The target is the molybdopterin converting factor small subunit from Cunninghamellaceae.

Target sequence: MGSVKVLYFARMADITKIASEQVELDPSLETVEDVLGVLLKKYDSDFAKLLDICMFAVDMEYVSRSHPLGPGQEMAIIPPVSGG

Starting antibody Fv, numbered sequentially along each chain: VH: QVQLVQSGAEVKKPGSSVKVSCKASGGSISDFIVSWVRQAPGQGLEWMGWIIPIFGVTNYAQKFQGRVIITADESSNTAYMELNSLKSEDTAVYYCAKGGNRRSAETGERGTGALDIWGQGTMVTVSS VL: DIVLTQTPLSLPVSLGDQASISCRSSQSLLDSNGNYYLHWYLQKPGQSPKLLIYKASNRFSGVPDRFSGSGSGTDFTLKISRVEAEDLGVYFCSQTYTMMGYTFGAGTKLELK

Predicted complex (target, then binder):
């Protein structure tokens, strides 16, 4: 079924301690939201809290959580850089 | 509609730096993914990097990592590209271009996935 | 890295001719929704590039219907049904399949015989 590559930036990369990872797909994983669900099981509450205010980009477009994802694609998780 | 207007041509010596501006009108710079692309004389197009201005997140092409700095100033609605340690092979026209619009993610409307609006270009000549 | 190979590099035409330009990708540009993230730009002499076709086959706003794009997998084609003088210039294909940025083909110069 293949995998998608998730790219982490700024504070999100600090939390995950990695710049990117592959998420293996199965038939139940069709959207950004579905892939985020996999990541929420892997990481702690700090990840979950920051994720709530992130934007997402796929194929150089801003996308919603309902956006479809398929094998070989990349998704950037983009947090706010500074709290201000 | 949206327009991108760049700063004027520059002549630089090797080893120096250049900073090119790209001012948006007809839309907010913080709504776009902004890319910088260059074209050496008689050559093709070469992507340098993008910035997501609302969050200040950047990503640079490997070739330019360490030499390029892309920034945005929301108050002036302007993006900037700075290229350091200039060499003669950096002589090129430098373009800014806009990609995705973050408001389309809010409405569910799909974008083109491409660079749909380009600045007029800025010629940078590096010679001794 | 995704490599885009354009052919031909130069395409001499007469006005009114049909023109066809090819772009081949080193890997598939197909997403899970059936979209191909391959785009076409025209750069007229002395101008910046302008978007013509996005996602393989969609004409951008204001682009005449004599321009059409097609293809699948790794092989893509831009066709001009009847070349006009305003169509002369360099055509670039480009991909945005990854978030690592744009890759461009080397360009095809459409010029008068």
């Amino acid at each position: 079924m293949g995998s998608v590559k998730v790219l982490y930036f700024a504070r999100m990369a600090d939390i995950t301690k990695i710049a990117s990872e592959q998420v293996e797909l199965d038939p139940s994983l069709e959207t950004v939201e579905d892939v985020l669900g996999v990541l929420l099981k892997k990481y702690d509450s700090d990840f979950a809290k920051l994720l709530d205010i992130c934007m997402f980009a796929v194929d150089m477009e801003y996308v919603s959580r309902s956006h479809p994802l398929g094998p070989g694609q990349e998704m950037a998780i983009i947090p706010p850089v500074s709290g201000g | 509609q949206v327009q991108l207007v760049q700063s004027g041509a520059e002549v630089k010596k090797p080893g120096s730096s250049v900073k090119v501006s790209c001012k948006a009108s007809g839309g907010s710079i913080s709504d776009f993914i902004v890319s910088w692309v260059r074209q050496a004389p008689g050559q093709g197009l070469e992507w340098m990097g993008w910035i997501i201005p609302i969050f200040g997140v950047t990503n640079y092409a490997q070739k330019f990592q360490g030499r390029v700095i892309i920034t945005a100033d929301e108050s002036s609605n302007t993006a900037y590209m700075e290229l350091n340690s200039l060499k003669s092979e950096d002589t090129a026209v430098y373009y800014c271009a806009k990609g995705g619009n973050r408001r389309s993610a809010e409405t569910g409307e799909r974008g083109t996935g491409a660079l749909d609006i380009w600045g007029q270009g800025t010629m940078v000549t590096v010679s001794s | 890295d995704i490599v885009l190979t354009q052919t031909p590099l130069s395409l001499p035409v007469s006005l009114g001719d049909q023109a066809s330009i090819s772009c081949r990708s080193s890997q598939s540009l197909l997403d899970s929704n059936g979209n191909y993230y391959l785009h076409w730009y025209l750069q007229k002499p002395g101008q910046s590039p302008k978007l013509l076709i996005y996602k393989a086959s969609n004409r951008f706003s204001g682009v005449p219907d004599r321009f059409s794009g097609s293809g699948s997998g790794t092989d893509f084609t831009l066709k001009i049904s009847r070349v006009e003088a305003e169509d002369l210039g360099v055509y670039f294909c480009s991909q945005t399949y990854t978030m690592m940025g744009y890759t461009f083909g080397a360009g095809t110069k459409l010029e008068l015989k």

All structures and binding effects here are computed rather than measured, and may be mistaken.

Round 1 makes heavy I52L/G100E. Ile52 rests against target Tyr62 and Ile78, while Gly100 grazes target Met60 and Tyr62. Upon these swaps, the complex is predicted to form far less readily. No reliable pose emerges. Leucine's different branching may fit poorly, or glutamate may crowd a space suited to glycine.

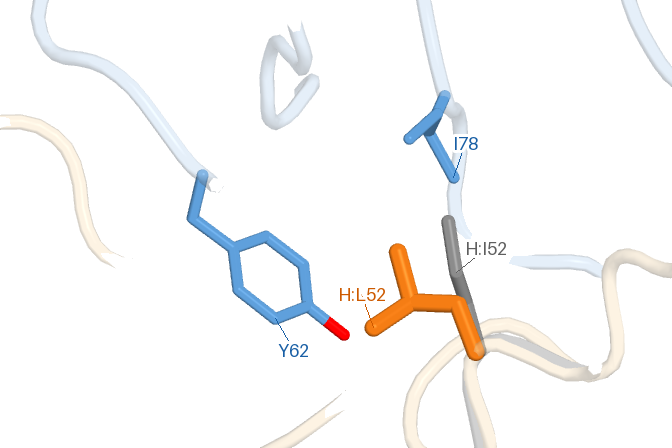
Heavy I52L is overlaid on the parent pose near target Tyr62 and Ile78, with the old side chain gray, the new orange and the target's residues blue. Dashes in these pictures mark polar contacts in a single prediction; the text goes by what most predictions agree on, which may be fewer bonds.

Round 2 tries heavy A114G, at an alanine with no stable target contact. In this mutant, predicted binding is essentially preserved, and the parent sequence stays. Glycine makes no steady contact either, and losing the backbone hydrogen bond from heavy Phe32 to target Tyr62 seems to cost little.

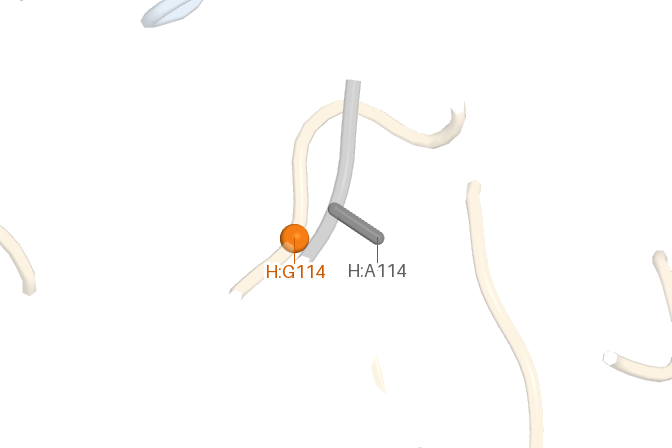
Heavy A114G has no target residue near enough to draw.

Round 3 introduces heavy R102V/G111N. Arg102 lies against target Met55 and Tyr62, and the Gly111 backbone hydrogen-bonds to target Glu61. When these swaps are applied, binding is expected to weaken. The pose is uncertain, but valine may lack arginine's reach, or asparagine may hinder a loop shape that glycine allows.

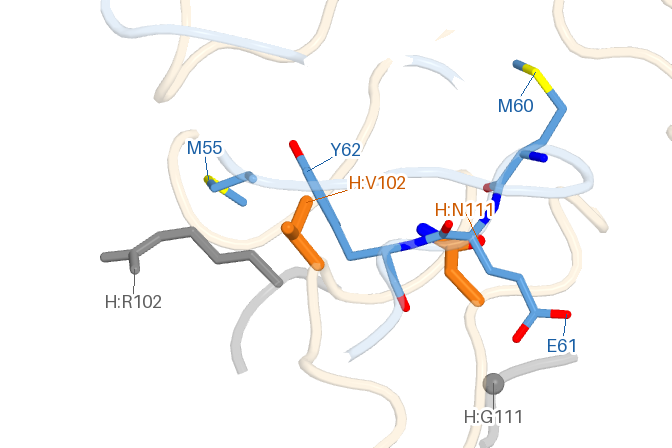
Heavy R102V/G111N is overlaid on the parent pose beside target Met55, Met60, Glu61 and Tyr62.

Round 4 pairs heavy G113H with light Y37R. Gly113 brushes target Asp59 and Glu61, and Tyr37 leans on that same aspartate. The pair appears to impair predicted binding, and leaves no dependable pose. Arginine ought to suit these acidic neighbors, so its shape or the added bulk of histidine may be the obstacle.

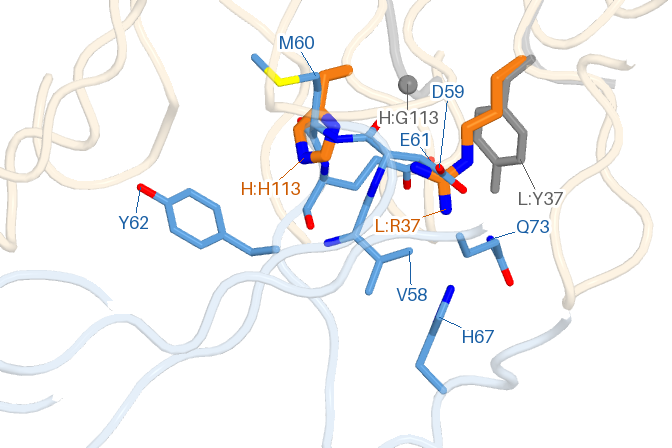
Heavy G113H and light Y37R are overlaid on the parent pose near target Asp59, Met60 and Glu61.

Round 5 makes light D31R/S32G in CDR-L1. Asp31 touches target Gln73 and sits near the like charge of target Asp59, while Ser32 hydrogen-bonds to the backbone of target Gly70. The mutant is predicted to bind far more avidly and becomes the parent sequence. Arg31 forms salt bridges with target Asp59 and Glu74 and a hydrogen bond to the target's Gly72 backbone, which Gly32 also engages through its own backbone. Turning repulsion into attraction probably helps, as may glycine's close approach, though neither swap is tested alone.

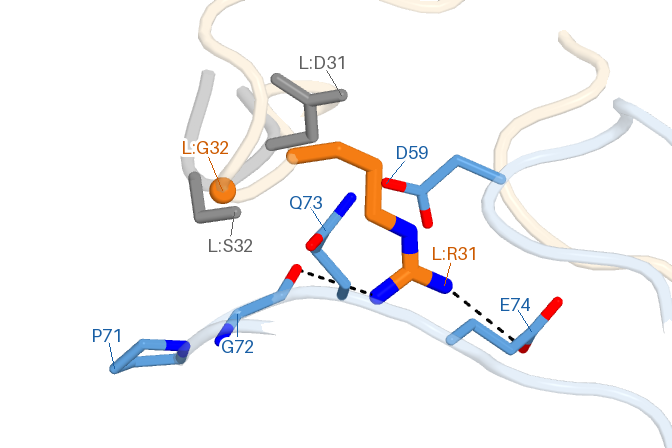
Light D31R/S32G is shown near target Asp59, Gly72 and Glu74, with the old binder overlaid on the new pose.

Round 6 tests light G32N/Y97R. Gly32 holds the backbone bond to target Gly72, and Tyr97 only skims target Glu74. The binder bearing these swaps is expected to stick far worse than the parent sequence. It cannot be placed reliably; asparagine may disturb the close backbone pairing, but Arg97 could also be responsible.

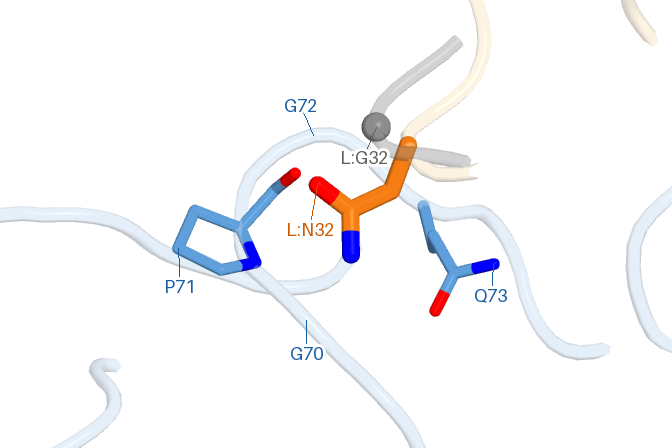
Light G32N is shown beside target Gly70, Pro71, Gly72 and Gln73.

Round 7 combines heavy F55V with light T96S. Phe55, in CDR-H2, covers target Cys54, Met55, Ile78, Pro79 and Pro80 and shares a backbone hydrogen bond with target Val81. Thr96 has only glancing contact with target Met60. Upon these swaps, the modelled complex forms less readily. Ser96 remains marginal, while Val55 keeps the backbone bond but packs against just Met55 and Pro80 of the target. The smaller side chain probably leaves this hydrophobic patch underfilled.

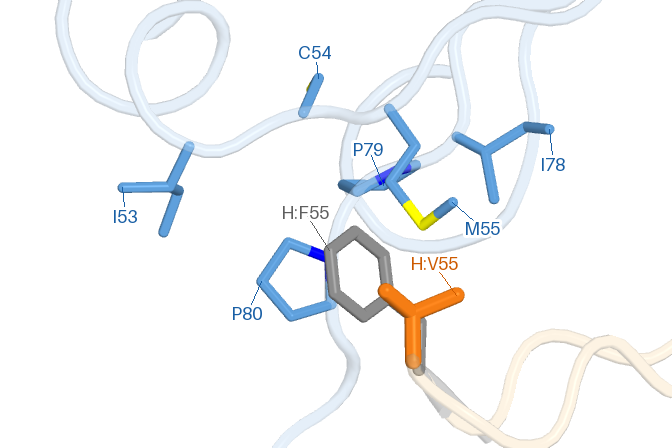
Heavy F55V is shown against target Cys54, Met55, Ile78, Pro79 and Pro80.

Round 8 makes light G32R alone, again replacing the glycine paired with target Gly72. In this mutant, predicted binding is greatly diminished. Arg32 lies along target Gly70, Pro71 and Gln73, but the Gly72 bond disappears, as does the hydrogen bond from light Tyr37 to the target's Asp59 backbone. Together with round 6, this suggests that a larger side chain here holds the two loops apart.

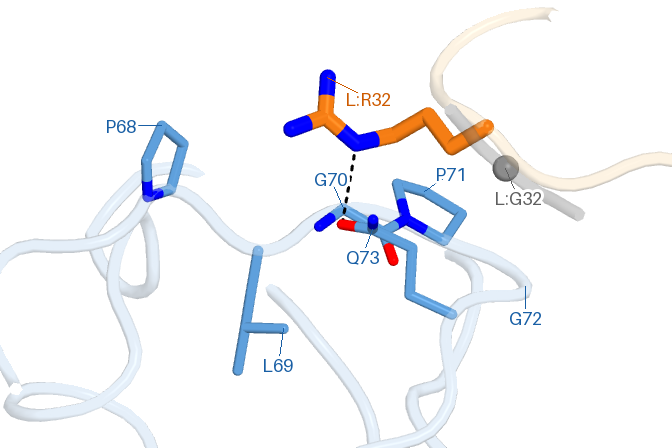
Light G32R is shown along target Gly70, Pro71, Gly72 and Gln73.

Round 9 tries heavy N59D, at an asparagine resting on target Phe9. When it is applied, binding is predicted to weaken. Aspartate keeps the contact, so packing does not explain the loss. A negative charge may be costly to shield from water beside an aromatic ring.

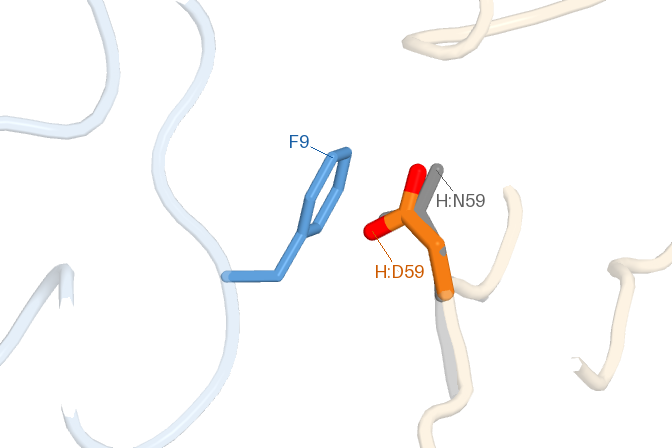
Heavy N59D is shown next to target Phe9.

Round 10 joins heavy G56N to light T98Y. Gly56 grazes target Val81, and Thr98 hydrogen-bonds to target Glu74. The combination appears to impair computed binding. Asn56 stays peripheral, while Tyr98 trades threonine's bond for packing on target Gln73 and Glu74 and a backbone bond with target Met60. Heavy Phe55 loses target Cys54 and Val81, and heavy Gly111 loses its bond to target Glu61. These losses may outweigh the new contacts.

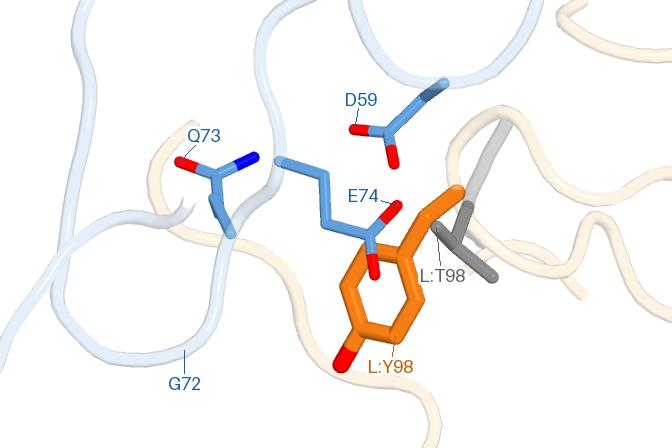
Light T98Y is shown near target Asp59, Gln73 and Glu74, with the old binder overlaid on the new pose.

Round 11 introduces heavy R110S and light N33L. Arg110 lies against target Glu61, and Asn33 brushes target Asp59 and Gln73. The mutant is expected to bind less avidly than the parent sequence. Ser110 has no lasting contact, Leu33 meets target Pro68, and the pose shifts, again costing heavy Phe55 its hold on target Cys54 and Val81. Removing charged and polar groups from an acidic neighborhood may be responsible.

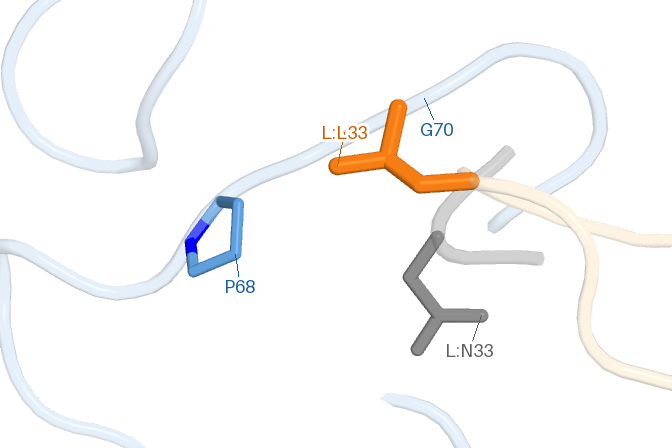
Light N33L is shown near target Pro68 and Gly70, with the old binder overlaid on the new pose.

Round 12 makes heavy I52S/V57A. Ile52 sits against target Tyr62 and Ile78, and Val57 against target Phe9, Ile78, Pro79 and Val81. The binder bearing these swaps is predicted to stick far worse than the parent sequence. No trustworthy pose results, perhaps because both remove nonpolar bulk from the hydrophobic patch. Since leucine also fares badly at position 52, shape may matter too, although each test includes another swap.

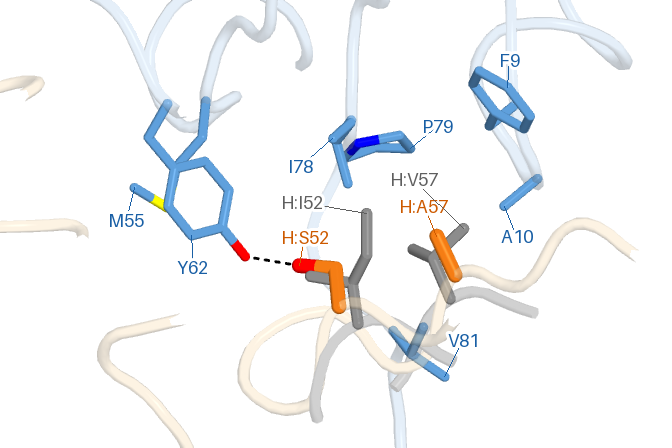
Heavy I52S/V57A is shown near target Phe9, Tyr62, Ile78, Pro79 and Val81.

Round 13 pairs heavy A105I with light Y37F. Ala105 touches target Tyr62 and Val63, while Tyr37 contacts target Asp59 and Met60 and hydrogen-bonds to the aspartate's backbone. Upon these swaps, the complex is expected to form more readily, and both enter the parent sequence. The new residues keep the same neighbors, Phe37 gives up the hydrogen bond, and heavy Phe32 regains its bond to target Tyr62. Isoleucine may fill its nonpolar site better, or the tyrosine hydroxyl may have been a burden.

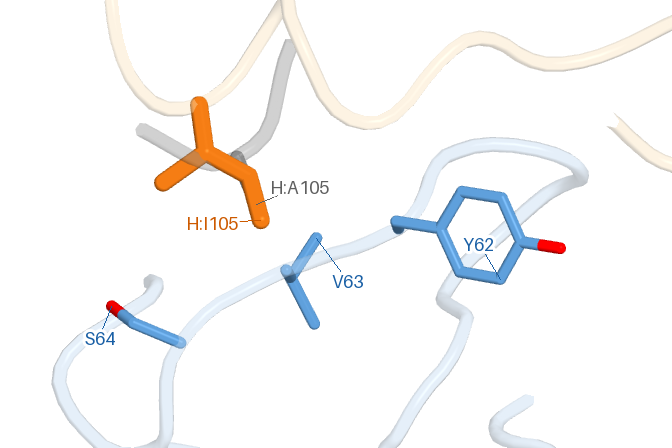
Heavy A105I is shown beside target Tyr62, Val63 and Ser64.

Round 14 tests light F37L, replacing the ring that lies on target Asp59 and Met60. In this mutant, predicted binding is enhanced, and it becomes the parent sequence. Leu37 retains only the Asp59 contact, but light Asn35 now hydrogen-bonds to that aspartate, and heavy Ile33 and Leu115 reach target Met60. Light Arg31 loses its salt bridge to target Asp59, and heavy Gly111 its bond to target Glu61. The smaller side chain apparently lets its neighbors settle into a better overall fit.

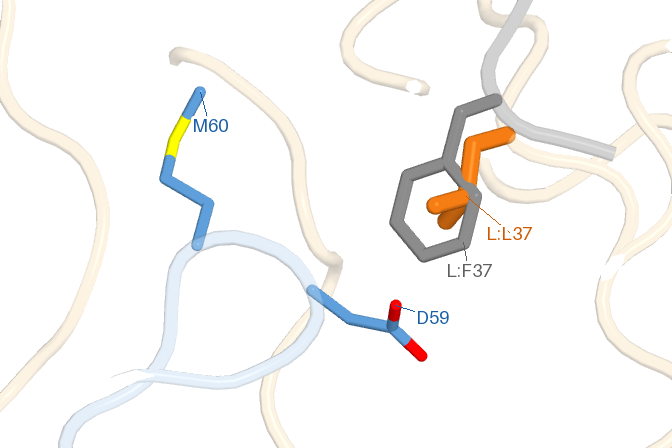
Light F37L is shown beside target Asp59 and Met60.

Round 15 combines heavy F32I with light T96W. The Phe32 backbone bonds to target Tyr62, and Thr96 rests on target Met60. When these swaps are applied, predicted binding weakens sharply. Both contacts survive, and light Met99 takes up contact with target Met60 as heavy Leu115 loses it. Tryptophan may crowd that site, but the contacts hardly explain so large a drop.

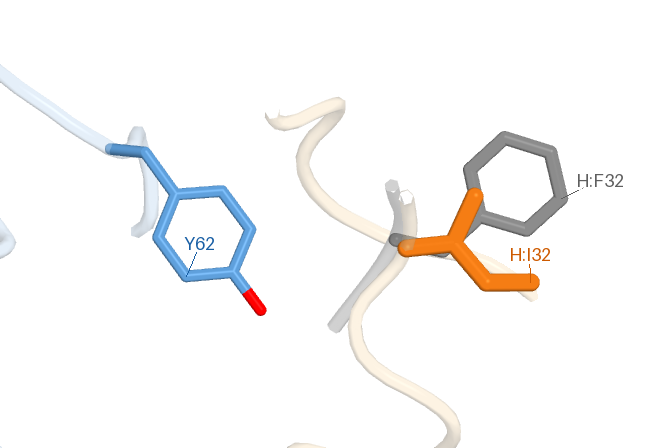
Heavy F32I is shown near target Tyr62.

The best design comes from round 14 and carries heavy A105I and light D31R/S32G/Y37L. It has a confidently modelled interface and is predicted to bind far better than the start.

Final sequence: VH: QVQLVQSGAEVKKPGSSVKVSCKASGGSISDFIVSWVRQAPGQGLEWMGWIIPIFGVTNYAQKFQGRVIITADESSNTAYMELNSLKSEDTAVYYCAKGGNRRSIETGERGTGALDIWGQGTMVTVSS VL: DIVLTQTPLSLPVSLGDQASISCRSSQSLLRGNGNYLLHWYLQKPGQSPKLLIYKASNRFSGVPDRFSGSGSGTDFTLKISRVEAEDLGVYFCSQTYTMMGYTFGAGTKLELK

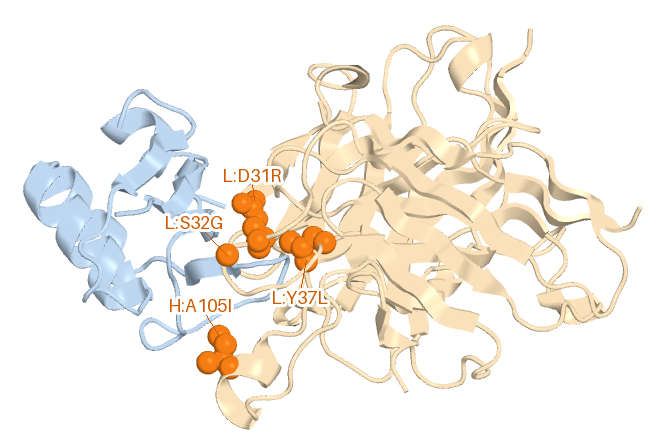
The final complex shows the target in pale blue, the binder in pale orange and the side chains that differ from the start as orange spheres.

The predictions favor full hydrophobic coverage of target Phe9, Met55 and Ile78 through Val81, supplied by heavy Ile52, Phe55 and Val57, with neutral heavy Asn59 alongside. Target Tyr62 and Val63 accept isoleucine at heavy 105, with heavy Arg102 also lying against the tyrosine. Near target Asp59 and Glu74, the favored arrangement is a positive charge at light 31 and hydrogen-bonding side chains at light 33, 35 and 98. Glycine at light 32 permits backbone pairing with target Gly72, and leucine at light 37 suits the space by target Asp59 and Met60 better than phenylalanine. The predictions argue against shrinking the CDR-H2 hydrophobic residues, placing aspartate at light 31 or heavy 59, enlarging light 32 and, less certainly, adding bulk at the CDR-H3 glycines or light 96.